The starting design was a 114-residue nanobody that sat against a mostly helical face of a bacterial DUF2789 domain-containing protein. No experiment stands behind the structures or binding outcomes here; all are computed predictions.

Target: MEMTGHHTLNDLFAQLGLASEDAEIHEFLISHYLQRHEKLSAAPFWTEGQRQFLENAIEEDSDWCVAVDELDSLLRH

Starting design: QVQLVESGGGLVQAGGSLRLSCAASGSISSIYIMGWYRQAPGKQRELVAAIYPTDYILYADSVKGRFTLSRDNAKNTVYLQMNSLKPEDTAVYYCNVISGGNYWGQGTQVTVSS

Numbering runs sequentially along each chain, not by an antibody scheme. In the binder's CDR2, Y52 hydrogen-bonded to target H26 and lay against H26, L29 and L74. Y56 covered target L9, E70 and L74, while L58 rested on D22 and H26. CDR1 residues I31 and I33 met target H77, and I98 in CDR3 touched target I30.

The framework also took part. Y37 hydrogen-bonded to target H26 and E27, L47 leaned on target A23 and H26, and K64 formed a salt bridge with target D22. Binder D61 sat near the similarly charged target E21. All mutations below are in the binder, and the starting design was the first running best.

## Candidate 1

I33->L + Y56->R yielded a binder predicted to grip the target less firmly than the running best. No reliable pose emerged. Losing the tyrosine ring over target L9 and L74 may have hurt, as may reshaping the side chain beside target H77, but the effects could not be separated.

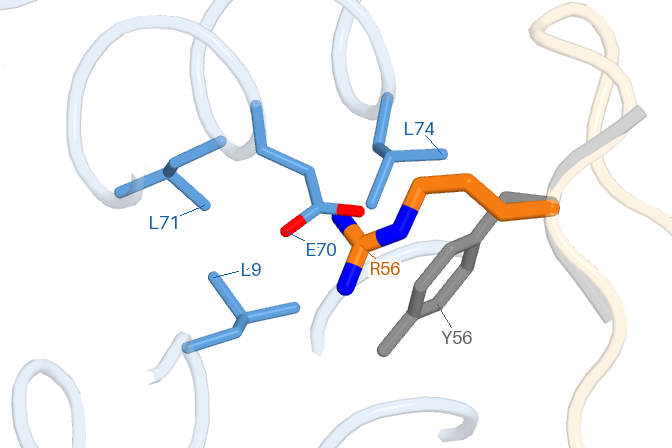
Y56->R, laid onto the earlier pose near target L9, E70, L71 and L74, with the old side chain gray, the new one orange and target residues blue. The close-ups each come from a single predicted structure, whose polar contacts are dashed; the description keeps to bonds found in a majority of the models.

## Candidate 2

D55->G + I98->V appeared to leave predicted affinity much higher. Position 55 had no lasting target contact before or after, and the shorter V98 gave up target I30. Elsewhere, binder Y32 settled against target H77, I33 shifted from H77 to H26, and the Y59 backbone hydrogen-bonded to target D22, while Y52 lost its packing on H26.

Glycine may have let CDR2 relax, or removing an acid may have suited this acidic target, though neither mutation was tested alone. Both were carried forward in the new running best.

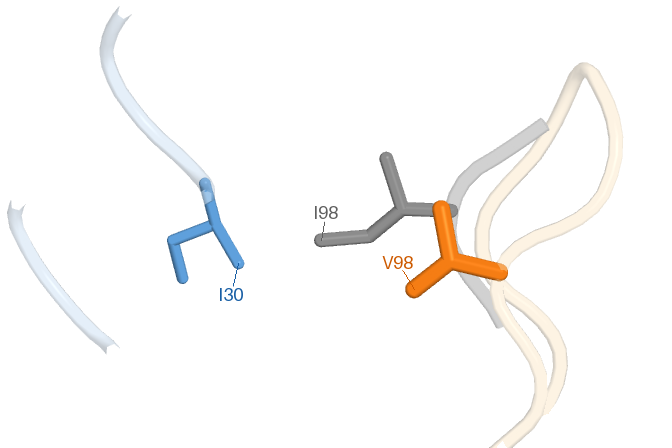
I98->V beside target I30.

## Candidate 3

Y32->E + L58->I produced looser predicted binding than the running best. E32 still touched target H77 but lacked the tyrosine's hydrogen bond to the L74 backbone. I58 kept target D22 and H26 but lost I25, perhaps because isoleucine branches closer to the backbone. Binder Y59 also lost its bond to D22, and binder D61 came near that same acid.

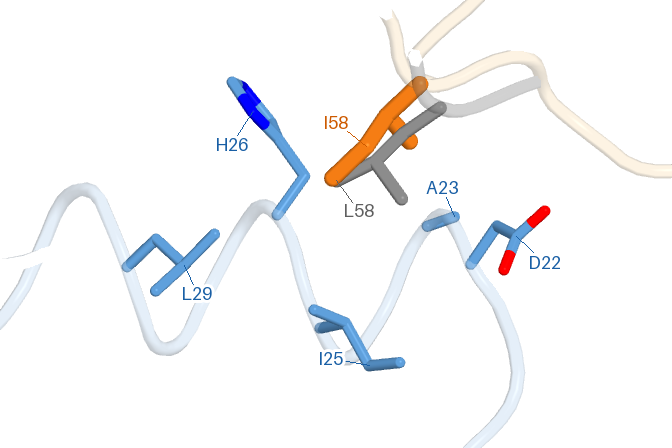
L58->I among target D22, A23, I25, H26 and L29.

## Candidate 4

With Y32->A + Y52->M, the model showed far looser binding. It could not place the binder with confidence. The two tyrosines had hydrogen-bonded to the target's L74 backbone and to H26, respectively, and neither replacement offered an aromatic ring or a hydroxyl.

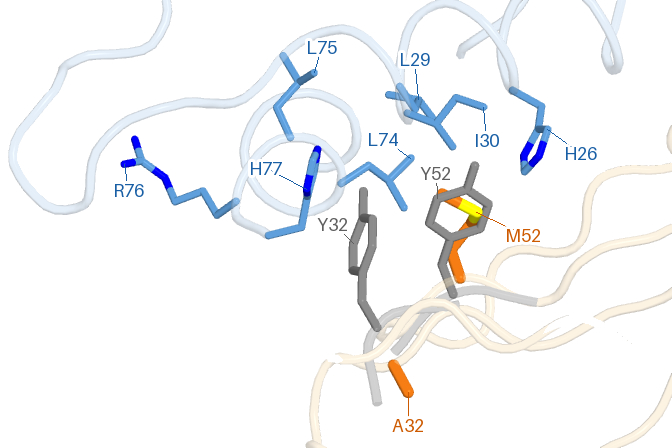
Y32->A + Y52->M, laid onto the earlier pose near target H26, L29, L74 and H77.

## Candidate 5

L58->N + Y59->Q gave a binder predicted to hold the target much less firmly. Its pose was uncertain. L58 had fitted against target D22, I25 and H26, where a polar amide would probably pack poorly. Y59 had bonded through its backbone, so the cost of changing its side chain was less clear.

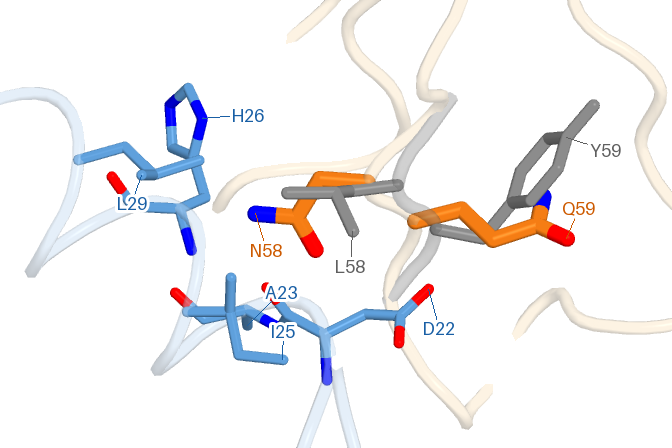
L58->N + Y59->Q, laid onto the earlier pose near target D22, I25 and H26.

## Candidate 6

Y32->N + L58->H seemed to leave computed affinity far lower. No dependable pose was found. Asparagine may have been too short to reach the target's L74 backbone, while histidine put a polar ring where leucine had met target I25.

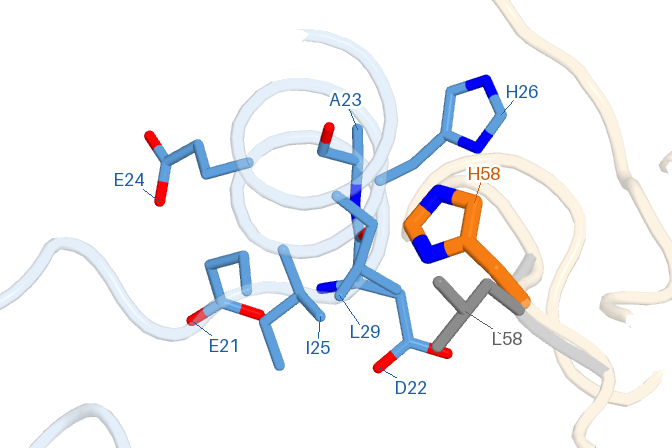
L58->H, laid onto the earlier pose near target D22, I25, H26 and L29.

## Candidate 7

I33->L + Y52->Q resulted in much weaker predicted binding. The binder had no convincing placement. Glutamine could in principle hydrogen-bond to target H26, but it lacked the flat face that Y52 presented to L29 and L74. Any cost of altering I33, which also touched target H26, remained unresolved.

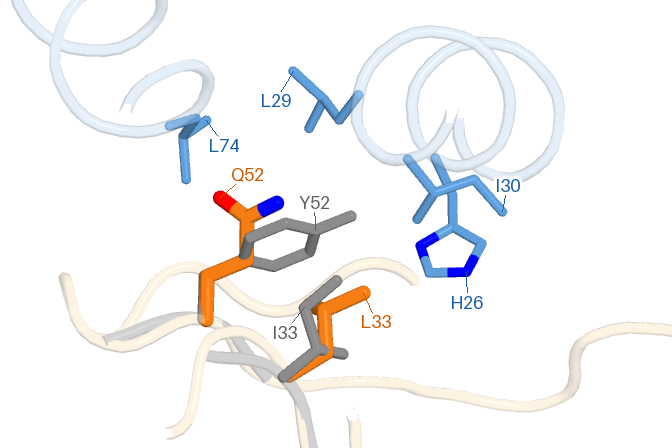
I33->L + Y52->Q, laid onto the earlier pose near target H26, L29, I30 and L74.

## Candidate 8

When Y59->R was introduced, the prediction was tighter binding. R59 kept the same backbone hydrogen bond to target D22. Binder Y52 regained its packing on target H26 and I33 moved back to H77, while Y32 stopped packing on H77 and K64 on D22.

No new arginine contact explained the gain, although positive charge near target E21 and D22 plausibly helped. Y59->R joined the running best.

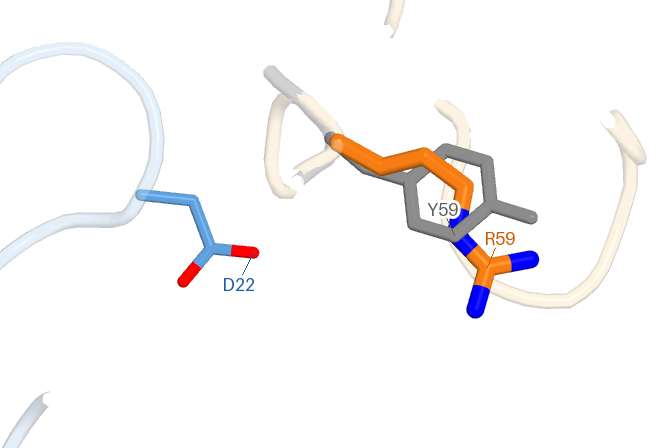
Y59->R beside target D22.

## Candidate 9

Y56->K + L58->E yielded a binder with a far weaker predicted grip. It adopted a different pose, in which K56 only grazed target D22 and E58 had no persistent contact. Charging both side chains removed their packing on target L9, I25 and L74, and D22 may have repelled the glutamate.

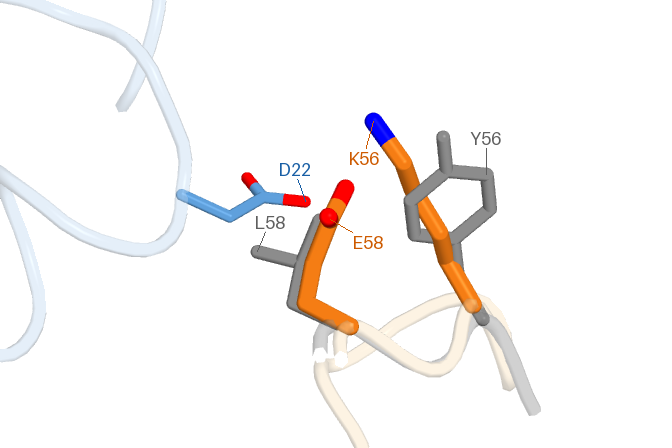
Y56->K + L58->E near target D22, with the old binder laid onto the new pose.

## Candidate 10

T54->H + Y56->R appeared to leave predicted affinity about where it was. T54 had brushed target S73 and L74, and H54 brushed only S73. R56 exchanged the tyrosine's packing for a salt bridge with target E70, while binder Y32 regained contacts with L74 and H77. These gains may have offset the lost ring, so arginine could be tolerated in this setting. Neither mutation was kept.

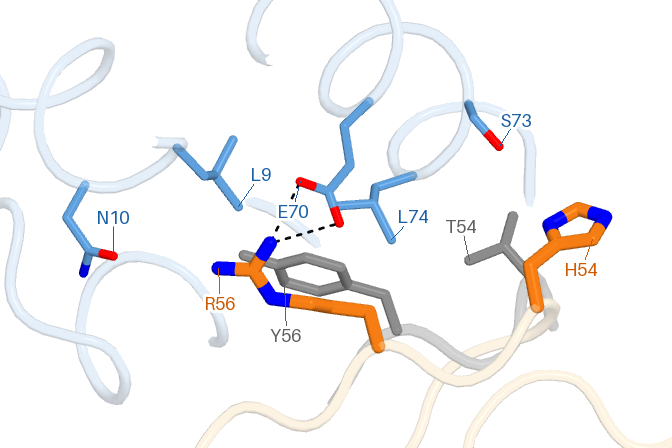
T54->H + Y56->R near target L9, E70, S73 and L74.

## Candidate 11

Y52->R produced far looser computed binding than the running best. No trustworthy pose remained. As a lone mutation, it tied the loss to position 52. A flexible, charged side chain was probably a poor substitute for a ring that lay on target L29 and L74 while hydrogen-bonding to H26.

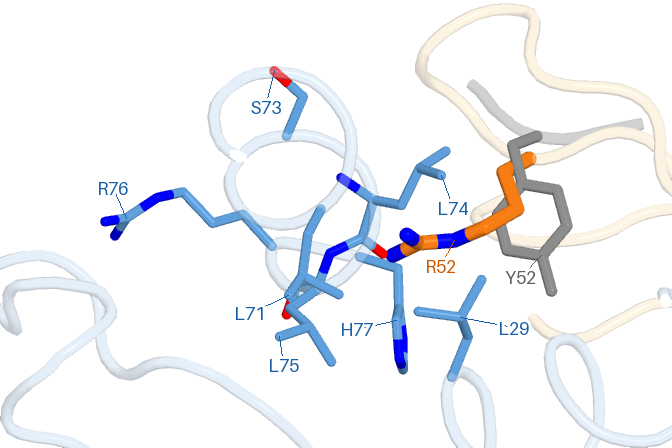
Y52->R, laid onto the earlier pose near target L29, S73, L74 and H77.

## Candidate 12

With I33->P + L58->Y, the expected result was much looser binding. The pose could not be established. Proline could have distorted the backbone where I33 met target H77, and tyrosine may have been too bulky for the space against target D22, I25 and H26.

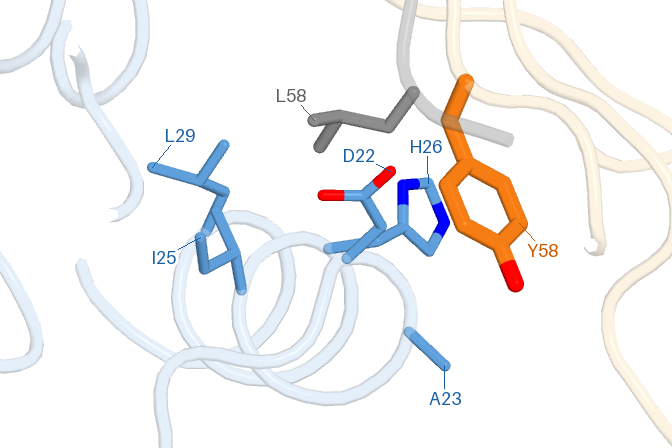
L58->Y among target D22, A23, I25, H26 and L29.

## Candidate 13

Y52->H + Y56->F gave a binder predicted to grip far less firmly. Although both positions stayed aromatic, the model settled on no clear pose. Histidine offered less nonpolar surface to target L29 and L74, and phenylalanine removed the hydroxyl from the ring beside target E70. Either could have contributed.

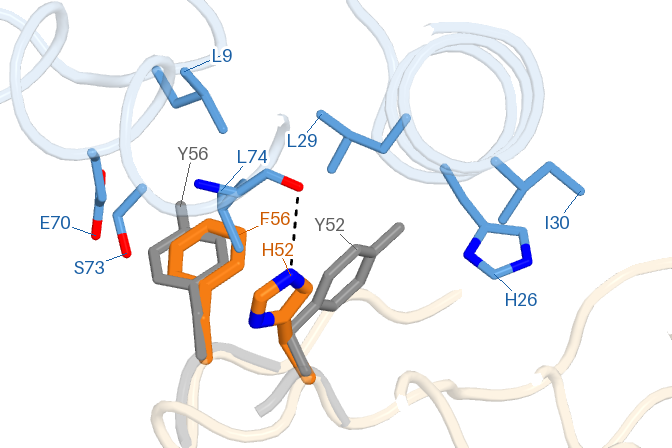
Y52->H + Y56->F near target L9, H26, L29, E70 and L74.

## Candidate 14

A50->L + Y52->P seemed to leave predicted affinity much lower. There was no credible pose to inspect. A50 had only skimmed target H26, and leucine may have crowded it. Proline removed Y52's ring and hydroxyl while constraining the CDR2 backbone.

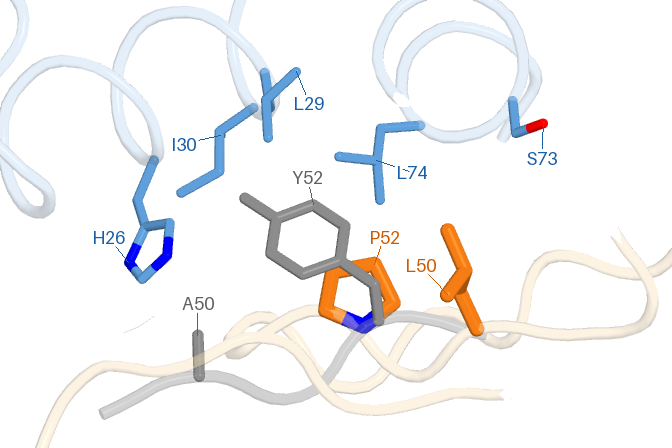
A50->L + Y52->P near target H26, L29, I30 and L74.

## Candidate 15

Y56->W + L58->Y led to far weaker modelled binding. The binder's position was unresolved. Both side chains grew, one against target L9, E70 and L74 and the other against D22, I25 and H26, which suggested that extra bulk did not fit at one or both sites.

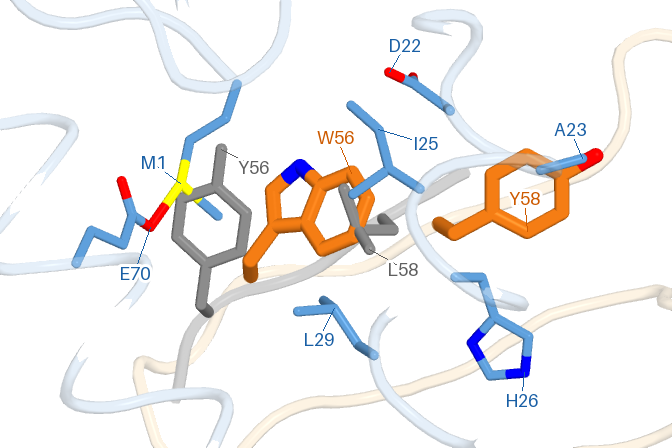
Y56->W + L58->Y near target D22, I25, H26, L29 and E70.

## Candidate 16

On introducing Y52->H + Y56->M, the model showed looser binding. H52 kept the hydrogen bond to target H26 and the contacts with L29 and L74, but no longer packed on H26. M56 covered target L9 and L74 but lost E70. New packing by binder A50 on H26 and T54 on L74 evidently did not compensate.

The loss was milder than in candidate 13, which differed only by having F56. Methionine's flexibility may have accommodated H52 better.

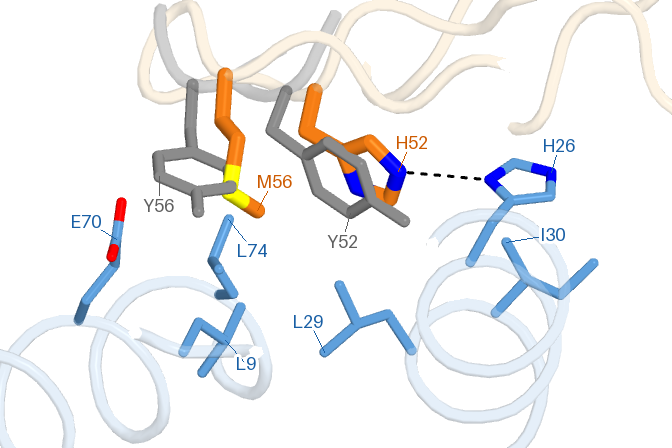
Y52->H + Y56->M near target L9, H26, L29, E70 and L74.

## Candidate 17

I31->K + T54->N yielded a binder predicted to grip the target more firmly. K31 gave up isoleucine's contact with target H77 and only grazed R76. N54 hydrogen-bonded to target E70 and S73, where threonine had made only glancing contact with S73 and L74.

An amide suits that polar edge, making N54 the more visible explanation, but the added charge of K31 may also have mattered. Both entered the running best.

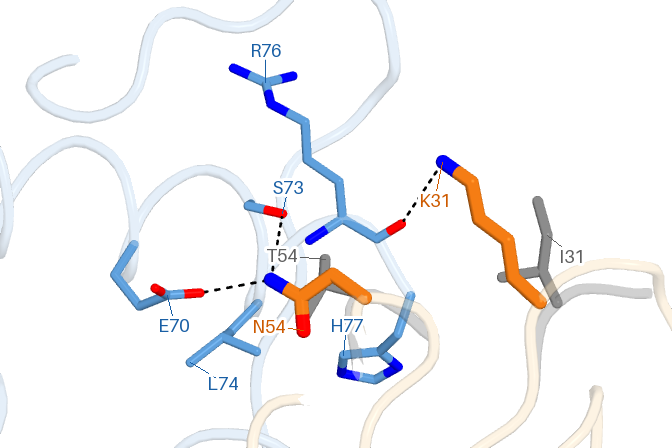
I31->K + T54->N near target E70, S73, L74, R76 and H77.

## Candidate 18

L58->E + R59->N appeared to leave computed affinity far lower. The prediction offered no secure pose. The pair replaced the leucine on target I25 with an acid and removed a positive charge, both probably unwelcome near target D22.

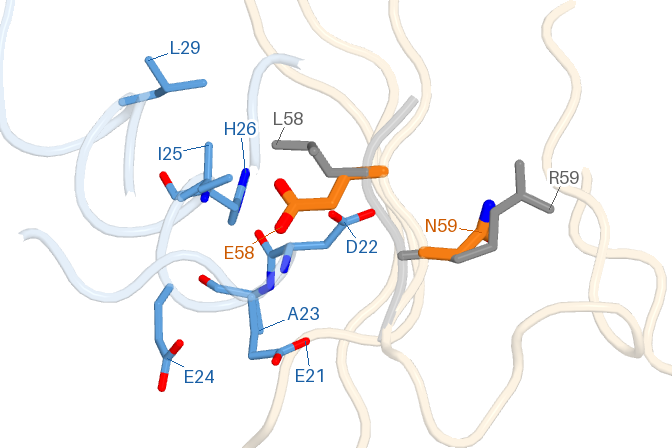
L58->E + R59->N, laid onto the earlier pose near target E21, D22, I25 and H26.

## What the target wants

Candidate 17 was the best design overall, carrying I31->K + T54->N + D55->G + Y59->R + I98->V. It had a confidently modelled interface and was predicted to bind far better than the start.

Final design: QVQLVESGGGLVQAGGSLRLSCAASGSISSKYIMGWYRQAPGKQRELVAAIYPNGYILRADSVKGRFTLSRDNAKNTVYLQMNSLKPEDTAVYYCNVVSGGNYWGQGTQVTVSS

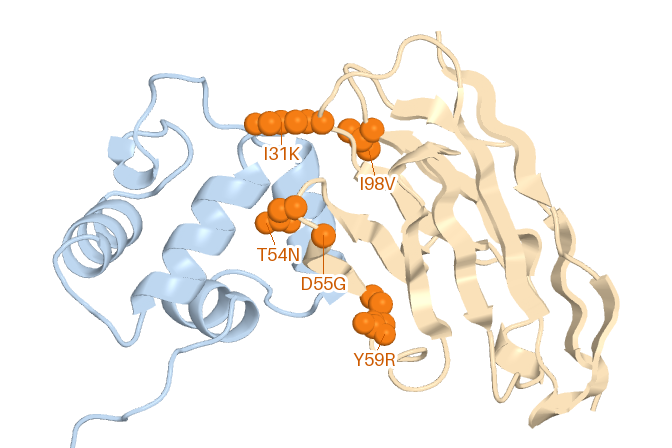
The whole final complex, with the target pale blue, the binder pale orange and side chains that differ from the start as orange spheres.

The predictions favored an interface centered on the binder's CDR2. Tyrosine suited position 52, combining a hydrogen bond to target H26 with cover for L29 and L74. Leucine suited position 58, against target D22, I25 and H26. Every candidate that changed either fared worse, though only Y52->R was tested alone. Position 56 did well with tyrosine over target L9 and L74, while arginine paired with E70 held level in one combination.

Around that core, the predictions favored an amide at 54 facing target E70 and S73, and arginine at 59, whose backbone bonded to D22. K31, G55 and V98 came with improvements but earned no individual credit. Binder I33 supported the interface at target H77, as did framework residues Y37 and L47 at H26 and K64 at D22.

The models argued against removing the ring at 52, putting polar, acidic or bulky side chains at 58, and introducing proline at 33 or 52, although most of that evidence came from paired mutations. They favored keeping the close-fitting tyrosines and leucine, with hydrogen bonds and positive charge added at the edges.